# Reading an antibody interface, substitution by substitution

The target is a phage tail assembly protein from Candidatus Hydrogenedentes: MEQENHAAAAARADSGDRKTFTLDRPYRLATGVMLEQVTVRRAKVRDMKIAQARGNGTAEMELAMISICSDPPITPEDLDEMDFKDYLAIQGFFR

The starting binder is an antibody Fv: VH: EVQLVESGGGLVQPGGSLRLSCAASGYTFSDYFIHWVRQAPGKGLEWIGGIFPGLGMIIFSPKFKGRFTISADTSKNTAYLQMNSLRAEDTAVYYCARRQFFVAFDYWGQGTLVTVSS VL: DIQMTQSPSSLSASVGDRVTITCRASSSVRLFYLHWYQQKPGKAPKLLIYSALVLQSGVPSRFSGSRSGTDFTLTISSLQPEDFATYYCQQRDSGWTFGQGTKVEIK

Modelled complex:
């Protein structure tokens, strides 16, 4: 049920300001939900300032940027468990 | 072609001040960090701090707080390192280096030598 | 801040040798925030590998990176004369710290 909801929510990959990534290595989040797709949106200045509060220019800021901009929300701790190449692809959207 | 060119190095007496410049070209200046990294003669690399000009975001090593400041002028595509109250141990080659969020220093300048000596 | 201890401090090797350089972190470092640089005498550092495993554009495939626990490794599979340099690891997971460097010399 939760896995299907995440996949359905992530299926929308429709504009230059959003992109849906289908993971090569789906995995289970700490909540028990299976993550198969992630939709990310472009960060706005407000998002970057929110992320900056987690640590100015640090790794924590960068993880927070992805967390804030992801649908479904993915915690920094759950990002640590993502397949390396899937993560590289997602972070590339923000570069 | 991405280029970073440091300038402003030279000989300065202890207690003196010096401003280094890092002129950037070949990319959108406001989209990348510029960091300062130094290397004392025969020694390793030491991070000083950086700036993300697009947000005016500045980060510093606690070691250099109060003596060094970093700024940028987006109209000139130039970052600056202002060094005050210089000591002999600040003698080093000073590099600027570029990076994006998430990644490493992909381009470096040639470095500029600062010598602090009586 | 996480400190990086490189080993060895220097090594001598012949052209064609497999060379391994290790950086040990004082605590856990995420793969994404460990990088390797090459520096030749009188030159600026050059990025070789970022995010522990990703080869920078234009870097020969004889260079590779890996991680085991808190140990990060740079490997040169077949040493070439142009690989004579000092190598630095750098982490930015907590603070911004470089290893002390490993000088690779040709026998």
């Amino acid at each position: 049920m939760e896995q299907e909801n995440h996949a359905a929510a992530a299926a929308r990959a429709d504009s230059g300001d959003r992109k849906t990534f289908t993971l090569d290595r789906p995995y289970r989040l700490a909540t028990g939900v299976m993550l198969e797709q992630v939709t990310v949106r472009r960060a706005k200045v407000r998002d970057m300032k929110i992320a900056q509060a987690r640590g100015n220019g640090t790794a924590e800021m960068e993880l927070a940027m992805i967390s804030i901009c992801s649908d479904p929300p993915i915690t920094p701790e759950d990002l640590d468990e993502m397949d390396f190449k899937d993560y590289l692809a997602i972070q590339g959207f923000f570069r | 072609e991405v280029q970073l060119v440091e300038s402003g190095g030279g000989l300065v007496q202890p207690g003196g001040s010096l401003r280094l410049s890092c002129a950037a070209s070949g990319y959108t200046f406001s989209d990348y960090f510029i960091h300062w990294v130094r290397q004392a003669p025969g020694k390793g690399l030491e991070w000083i701090g950086g700036i993300f000009p697009g947000l005016g975001m500045i980060i510093f090593s606690p070691k250099f707080k109060g003596r060094f400041t970093i700024s940028a002028d987006t109209s000139k595509n130039t970052a600056y390192l202002q060094m005050n109250s210089l000591r002999a141990e600040d003698t080093a080659v000073y590099y600027c280096a570029r990076r994006q969020f998430f990644v490493a220093f992909d381009y470096w300048g040639q470095g500029t030598l600062v010598t602090v000596s009586s | 801040d996480i400190q990086m201890t490189q080993s060895p401090s220097s090594l001598s090797a012949s052209v064609g040798d497999r060379v391994t350089i290790t950086c040990r972190a004082s605590s856990s470092v995420r793969l994404f925030y460990l990088h390797w640089y090459q520096q030749k005498p009188g030159k600026a550092p050059k990025l070789l590998i970022y995010s522990a495993l990703v080869l920078q554009s234009g870097v020969p495939s004889r260079f590779s990176g890996s991680r085991s626990g808190t140990d990060f490794t740079l490997t040169i599979s077949s040493l070439q004369p142009e690989d004579f340099a000092t190598y630095y690891c750098q982490q930015r997971d907590s603070g911004w710290t470089f290893g002390q460097g490993t000088k690779v010399e040709i026998k």

The site is mostly helical. The heavy chain meets a largely hydrophobic stretch of the target that includes M48, M61, M65, I66 and F94, while the light chain faces A59, L63, D80, F84 and Y87. Both chains reach the target's acidic E62.

Every structure and binding outcome here comes from computation, not experiment. Antibody residues are marked heavy or light and numbered sequentially along each chain; unmarked residues belong to the target. Each candidate is built on, and compared with, the template: the best design so far.

## 1. Heavy F102L

What is your verdict on heavy F102L: tighter, looser or the same binding?

Prediction: Looser.

In CDR-H3, the phenylalanine packs against E62, I66, Q91, F94 and R95. Leucine keeps the backbone hydrogen bond to E62 and adds one to Q91, but loses R95. The broad ring probably fills this spot better, and the template keeps it.

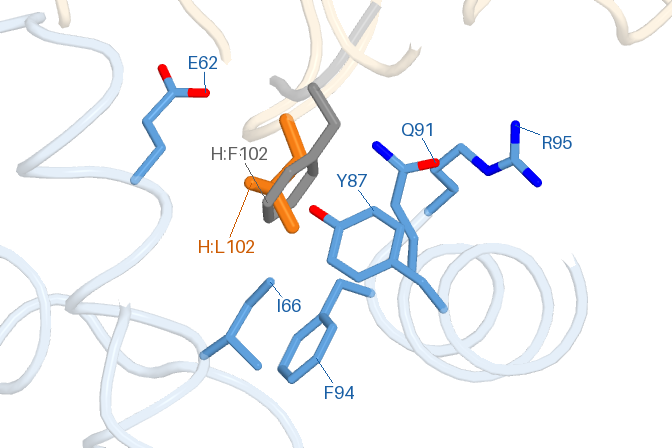
Heavy F102L near E62, I66, F94 and R95, with the old side chain gray, the new one orange and target residues blue. Throughout, dashed lines are the polar contacts of just the one model drawn; the text goes by what most predictions agree on, which may be fewer bonds.

## 2. Light Y33F

Is light Y33F likely to reinforce the interaction?

Prediction: Yes, likely reinforced.

This CDR-L1 tyrosine rests against A59. Without the hydroxyl, the ring also contacts L63, suggesting that these nonpolar neighbors prefer a nonpolar partner. Although heavy I58 loses a backbone hydrogen bond to N56, this candidate becomes the template.

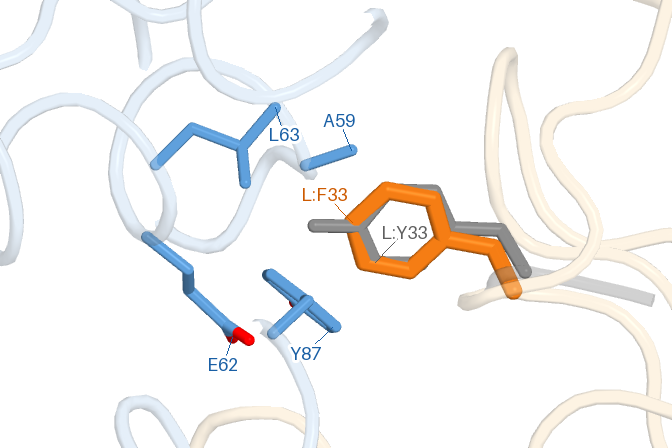
Light Y33F beside A59 and L63.

## 3. Light R30H

How does light R30H change affinity?

Prediction: Probably lowers it.

The CDR-L1 arginine forms salt bridges with both E60 and D80. Histidine, shorter and mostly uncharged, hydrogen-bonds to D80 and lies against it but misses E60. Spanning the two acids seems to need length and positive charge, so arginine stays.

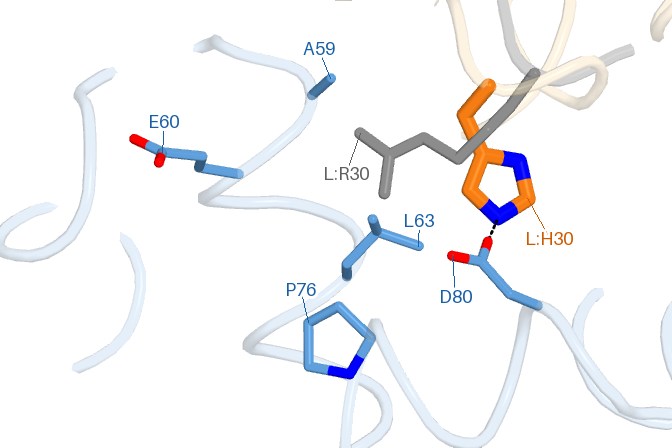
Light R30H with E60 and D80.

## 4. Heavy Q100R/F102R and light Y50V

Is heavy Q100R/F102R with light Y50V likely to harm binding?

Prediction: Yes, likely very harmful.

In the template, heavy Q100 leans on R95, the framework residue light Y50 grazes it, and heavy F102 sits against I66 and F94. The candidate yields no reliable bound structure and is dropped. Placing a charge among those hydrophobic residues is a plausible cause, though untested alone.

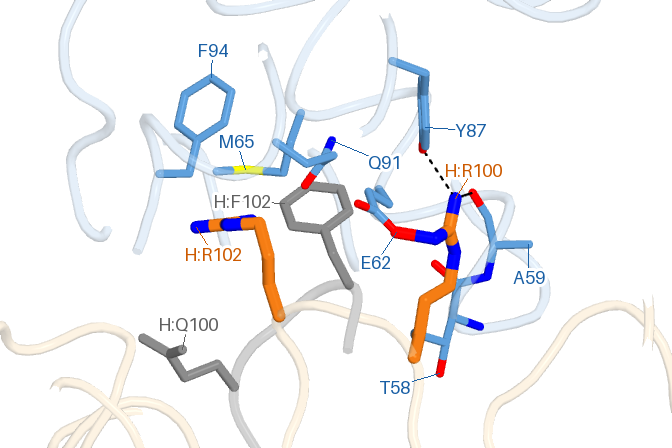
Heavy Q100R/F102R near E62, M65, Q91 and F94.

## 5. Heavy F101W

Does heavy F101W make binding tighter, looser or the same?

Prediction: About the same.

The CDR-H3 phenylalanine touches M48, M61, E62 and M65. Tryptophan holds all but M48. This methionine-rich surface apparently accepts a larger ring without rewarding it, and the template stands.

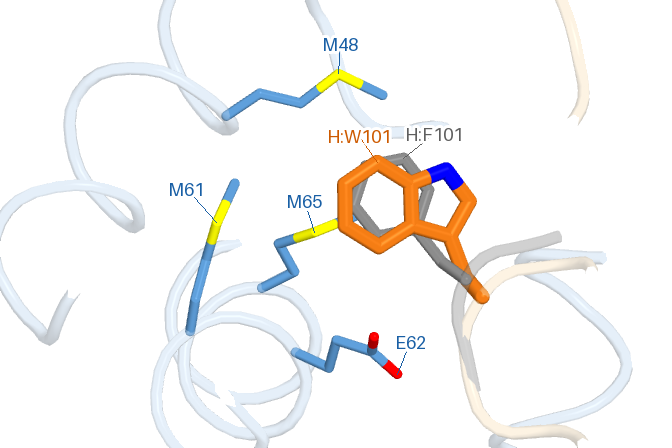
Heavy F101W among M48, M61, E62 and M65.

## 6. Light F33M/D93Q

Is light F33M/D93Q likely to strengthen the interaction?

Prediction: No, likely left as is.

Methionine at light 33 keeps A59 but gives up L63. In CDR-L3, light D93 only brushes A59, and glutamine finds no lasting partner. Small losses and gains may cancel, and neither substitution is kept.

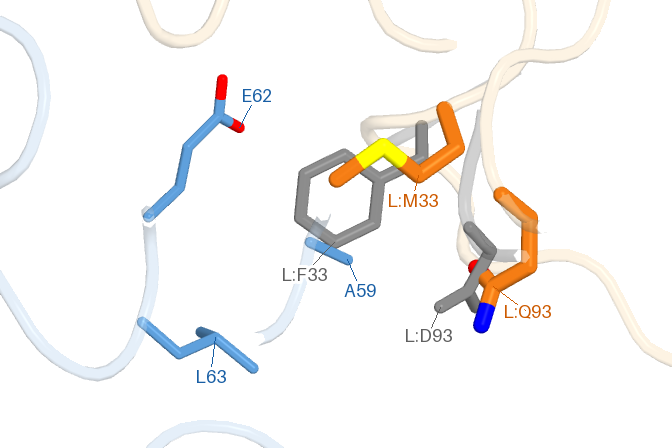
Light F33M/D93Q near A59 and L63.

## 7. Heavy R99K and light L53P/R92K

What does heavy R99K with light L53P/R92K do to affinity?

Prediction: Probably lowers it sharply.

Both arginines form salt bridges with E62, light R92 also bonds to the G57 backbone, and light L53 rests on F84. The candidate cannot be placed on the target with confidence and is discarded. Lysine keeps the charge with fewer hydrogen-bonding options, and proline may distort CDR-L2; either could contribute.

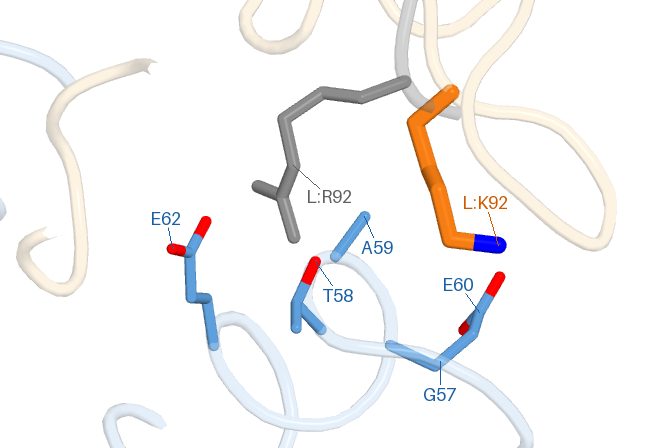
Light R92K near G57 and E62.

## 8. Heavy V103I and light R30Y

Is heavy V103I with light R30Y likely to hurt binding?

Prediction: Yes, likely by a wide margin.

Isoleucine at heavy 103 contacts R95 just as valine does. Tyrosine at light 30 trades both salt bridges for packing against L63 and D80. Given the histidine result, the missing charge is the likelier cause, though isoleucine may contribute. The template is unchanged.

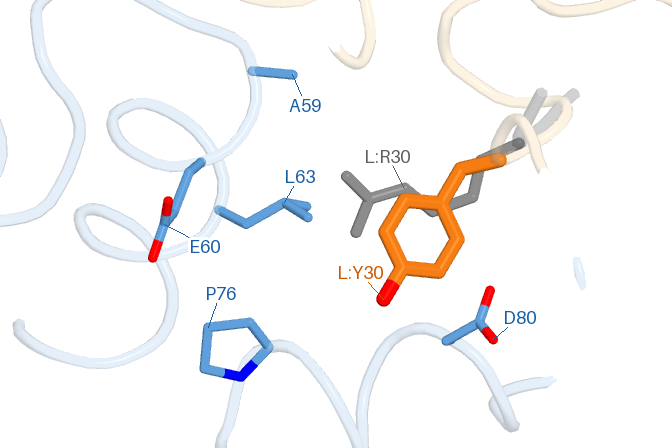
Light R30Y near E60, L63 and D80.

## 9. Heavy I59N

Your verdict on heavy I59N: tighter, looser or the same?

Prediction: Much the same.

This CDR-H2 isoleucine lies against the target's loop at G57. Asparagine instead hydrogen-bonds to the N56 backbone, and other heavy residues gain loop contacts. The new bonds may only repay the cost of displacing water, and the substitution is not adopted.

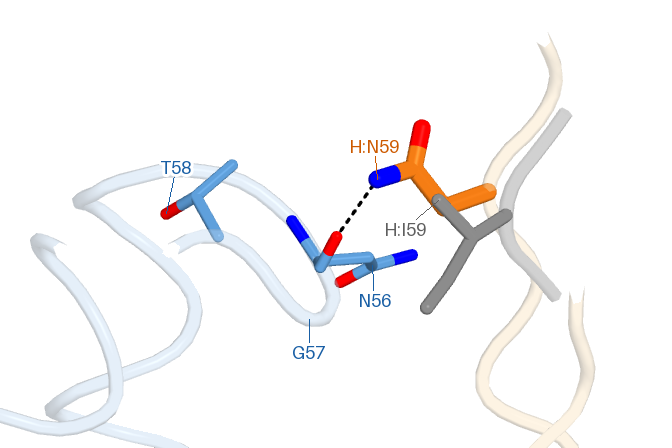
Heavy I59N beside N56 and G57.

## 10. Heavy M57F and light F32L/R92Y

Is heavy M57F with light F32L/R92Y likely to reinforce the interaction?

Prediction: No, likely undermined.

Phenylalanine at heavy 57 keeps Q52 and M61 but loses N56, while leucine at light 32 still meets F84 and Y87. Tyrosine at light 92 packs against T58, A59 and E62, but its hydrogen bond to E62 replaces a salt bridge, and the G57 bond disappears. That exchange may explain the decline. None is carried forward.

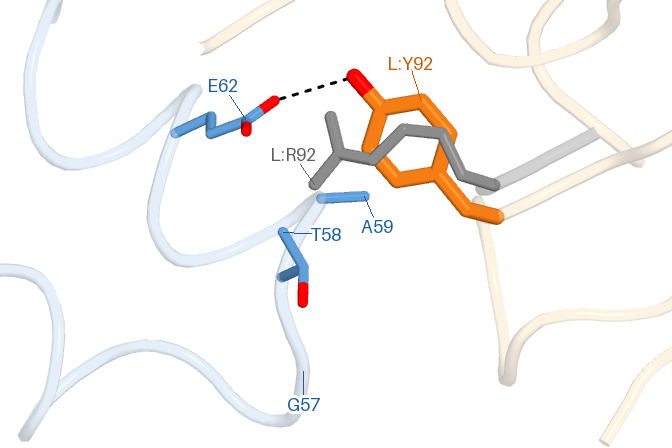
Light R92Y with G57, T58, A59 and E62.

## 11. Light F32Q/W96Y

How does light F32Q/W96Y change affinity?

Prediction: Probably raises it greatly.

Glutamine at light 32 lies against F84 and Y87, as phenylalanine does. In CDR-L3, light W96 hardly reaches G57, whereas tyrosine hydrogen-bonds to its backbone. Heavy F102 also gains M65, though light F33 loses L63 and CDR-L2 loses some contact with F84. The new bond and a smaller, polar residue at light 32 may both help. The pair enters the template.

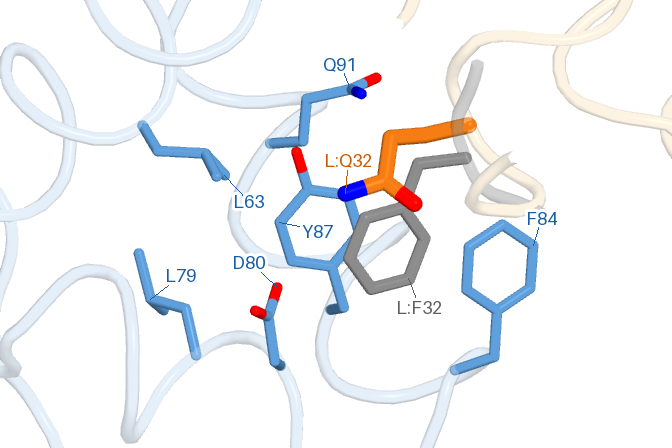
Light F32Q near F84, Y87 and Q91.

## 12. Heavy G54I/R99F and light L31P

Is heavy G54I/R99F with light L31P likely to be harmful?

Prediction: No, likely beneficial.

Glycine at heavy 54 has no steady partner, whereas isoleucine reaches the hydrophobic V45. Phenylalanine at heavy 99 gives up the E62 salt bridge and settles against T58, which heavy F33 and F101 now also touch. Proline at light 31 keeps leucine's contact with F84 and may stiffen CDR-L1. Added packing seems to outweigh the lost salt bridge, and all three join the template.

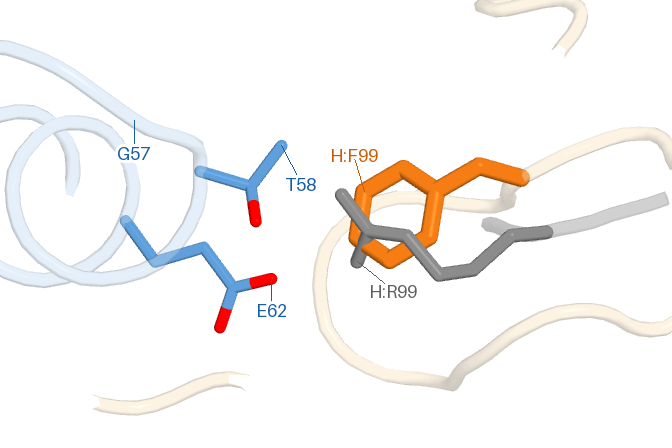
Heavy R99F near T58 and E62.

## 13. Heavy Q100R

Is binding tighter, looser or the same with heavy Q100R?

Prediction: About the same.

Glutamine and arginine both just skim R95, probably too distantly for charge to matter. This hints that the other substitutions drove candidate 4's result, although the template has since changed. Glutamine stays.

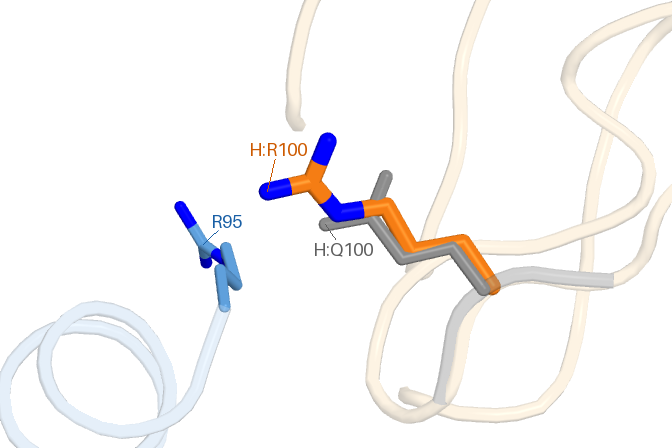
Heavy Q100R near R95.

## 14. Heavy M57S/F101M

Is heavy M57S/F101M likely to reinforce the interaction?

Prediction: No, likely little changed.

Serine at heavy 57 exchanges packing against Q52 and M61 for a hydrogen bond to Q52. Methionine at heavy 101 keeps M61 and E62 but loses M48 and T58. Heavy F52 now reaches M61, perhaps compensating. The template stands.

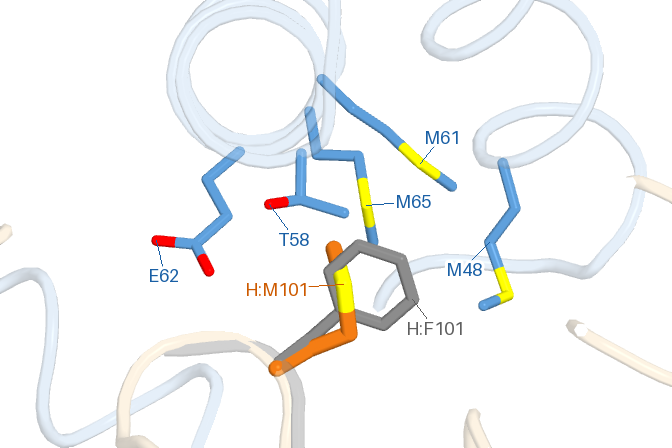
Heavy F101M with M48, T58, M61 and E62.

## 15. Heavy F52L and light Y96R

How does heavy F52L with light Y96R affect affinity?

Prediction: Probably leaves it about unchanged.

Leucine at heavy 52 retains only a trace of the ring's contact with M48. Light Y96 now hydrogen-bonds to T58, and arginine does likewise, though light R92 loses its own bond there. Keeping a hydrogen bond at light 96 may matter more than keeping a ring. Neither substitution is adopted.

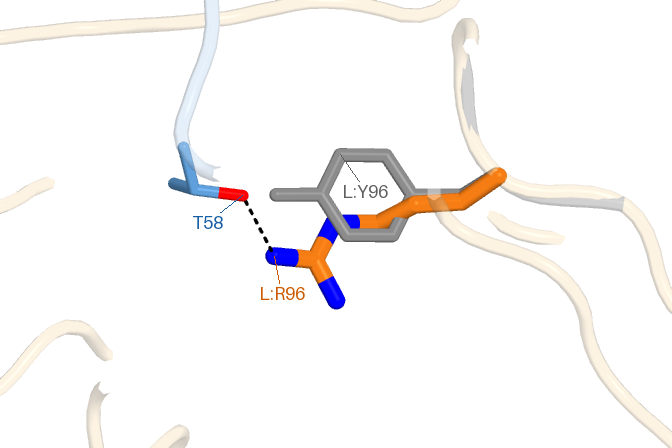
Light Y96R beside T58.

## 16. Heavy I54G and light Q32N

Is heavy I54G with light Q32N likely to harm binding?

Prediction: Yes, likely harmful.

Restoring glycine at heavy 54 removes the V45 contact. Asparagine at light 32 keeps F84 and Y87 and adds a hydrogen bond to Y87, but nearby light R30 loses its E60 salt bridge. Either loss could outweigh the new bond, and the template is retained.

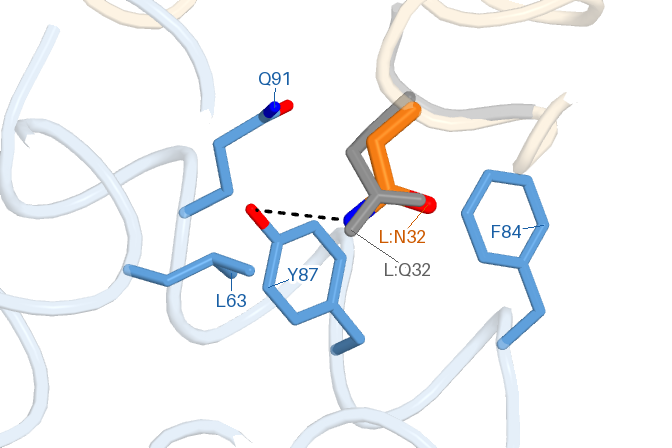
Light Q32N with F84 and Y87.

## 17. Heavy L55F and light R30Y

What is your verdict on heavy L55F with light R30Y: tighter, looser or the same?

Prediction: Looser.

Phenylalanine at heavy 55 adds V45 to leucine's contacts with M48, K49 and Q52. Tyrosine at light 30 merely rests on D80, giving up both salt bridges. As before, losing this arginine is the likely cost, and it could mask any benefit from the larger ring. The candidate is set aside.

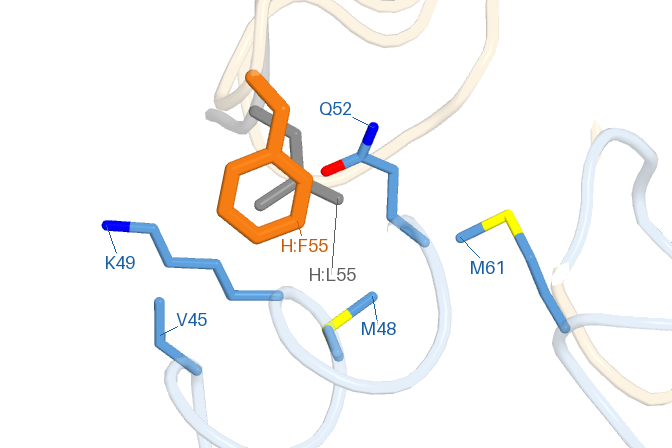
Heavy L55F with V45, M48, K49 and Q52.

## 18. Light P31L/Q32F

Is light P31L/Q32F likely to strengthen the interaction?

Prediction: No, likely badly undermined.

Both positions return to their starting residues and keep their partners: F84 for light 31, and F84 and Y87 for light 32. Elsewhere, light S51 loses a hydrogen bond to Q91, light Y50 its packing against R95, and heavy F101 its contact with M48. The local contacts do not explain so large a drop; the bulkier pair may shift how the antibody sits. Proline and glutamine stay.

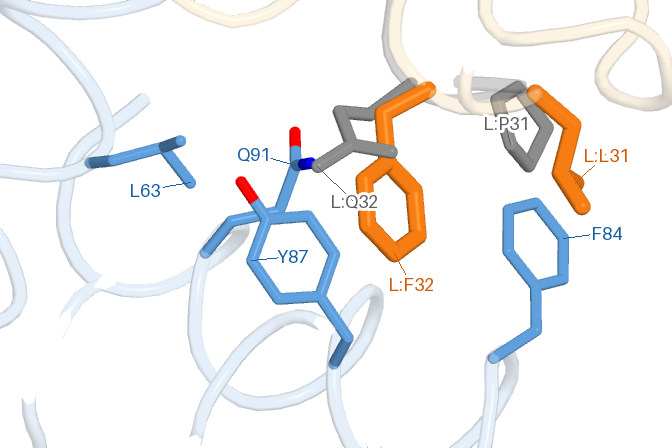
Light P31L/Q32F near F84, Y87 and Q91.

## What this target wants from a binder

The best design is candidate 12, carrying heavy G54I/R99F and light L31P/F32Q/Y33F/W96Y: VH: EVQLVESGGGLVQPGGSLRLSCAASGYTFSDYFIHWVRQAPGKGLEWIGGIFPILGMIIFSPKFKGRFTISADTSKNTAYLQMNSLRAEDTAVYYCARFQFFVAFDYWGQGTLVTVSS VL: DIQMTQSPSSLSASVGDRVTITCRASSSVRPQFLHWYQQKPGKAPKLLIYSALVLQSGVPSRFSGSRSGTDFTLTISSLQPEDFATYYCQQRDSGYTFGQGTKVEIK

Its interface is modelled with confidence, and it is predicted to bind far better than the start.

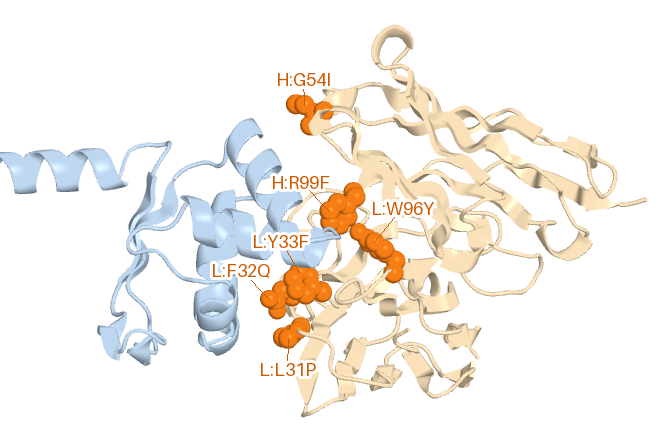
The whole final complex, with the target pale blue, the binder pale orange and side chains that differ from the start as orange spheres.

On the heavy chain, the predictions favor hydrophobic packing, notably phenylalanine at heavy 102 against M65, I66 and F94. They also favor heavy I54 on V45 and heavy F99 on T58, although those arrive together with light P31. Heavy 101 appears to accept several large nonpolar side chains, while heavy 59 and 100 tolerate the substitutions tried.

On the light chain, they favor arginine at light 30 for E60 and D80, and phenylalanine over tyrosine at light 33 beside A59 and L63. The light P31/Q32 pair suits the surface at F84 and Y87. With less direct evidence, they support light R92 facing E62 and a hydrogen-bonding side chain at light 96 near T58.

The predictions argue against removing the charge at light 30, shrinking heavy 102 to leucine, or restoring the bulky hydrophobic pair at light 31 and 32. Arginine at heavy 102 and replacements for light R92 also look risky, though they appear only alongside other substitutions.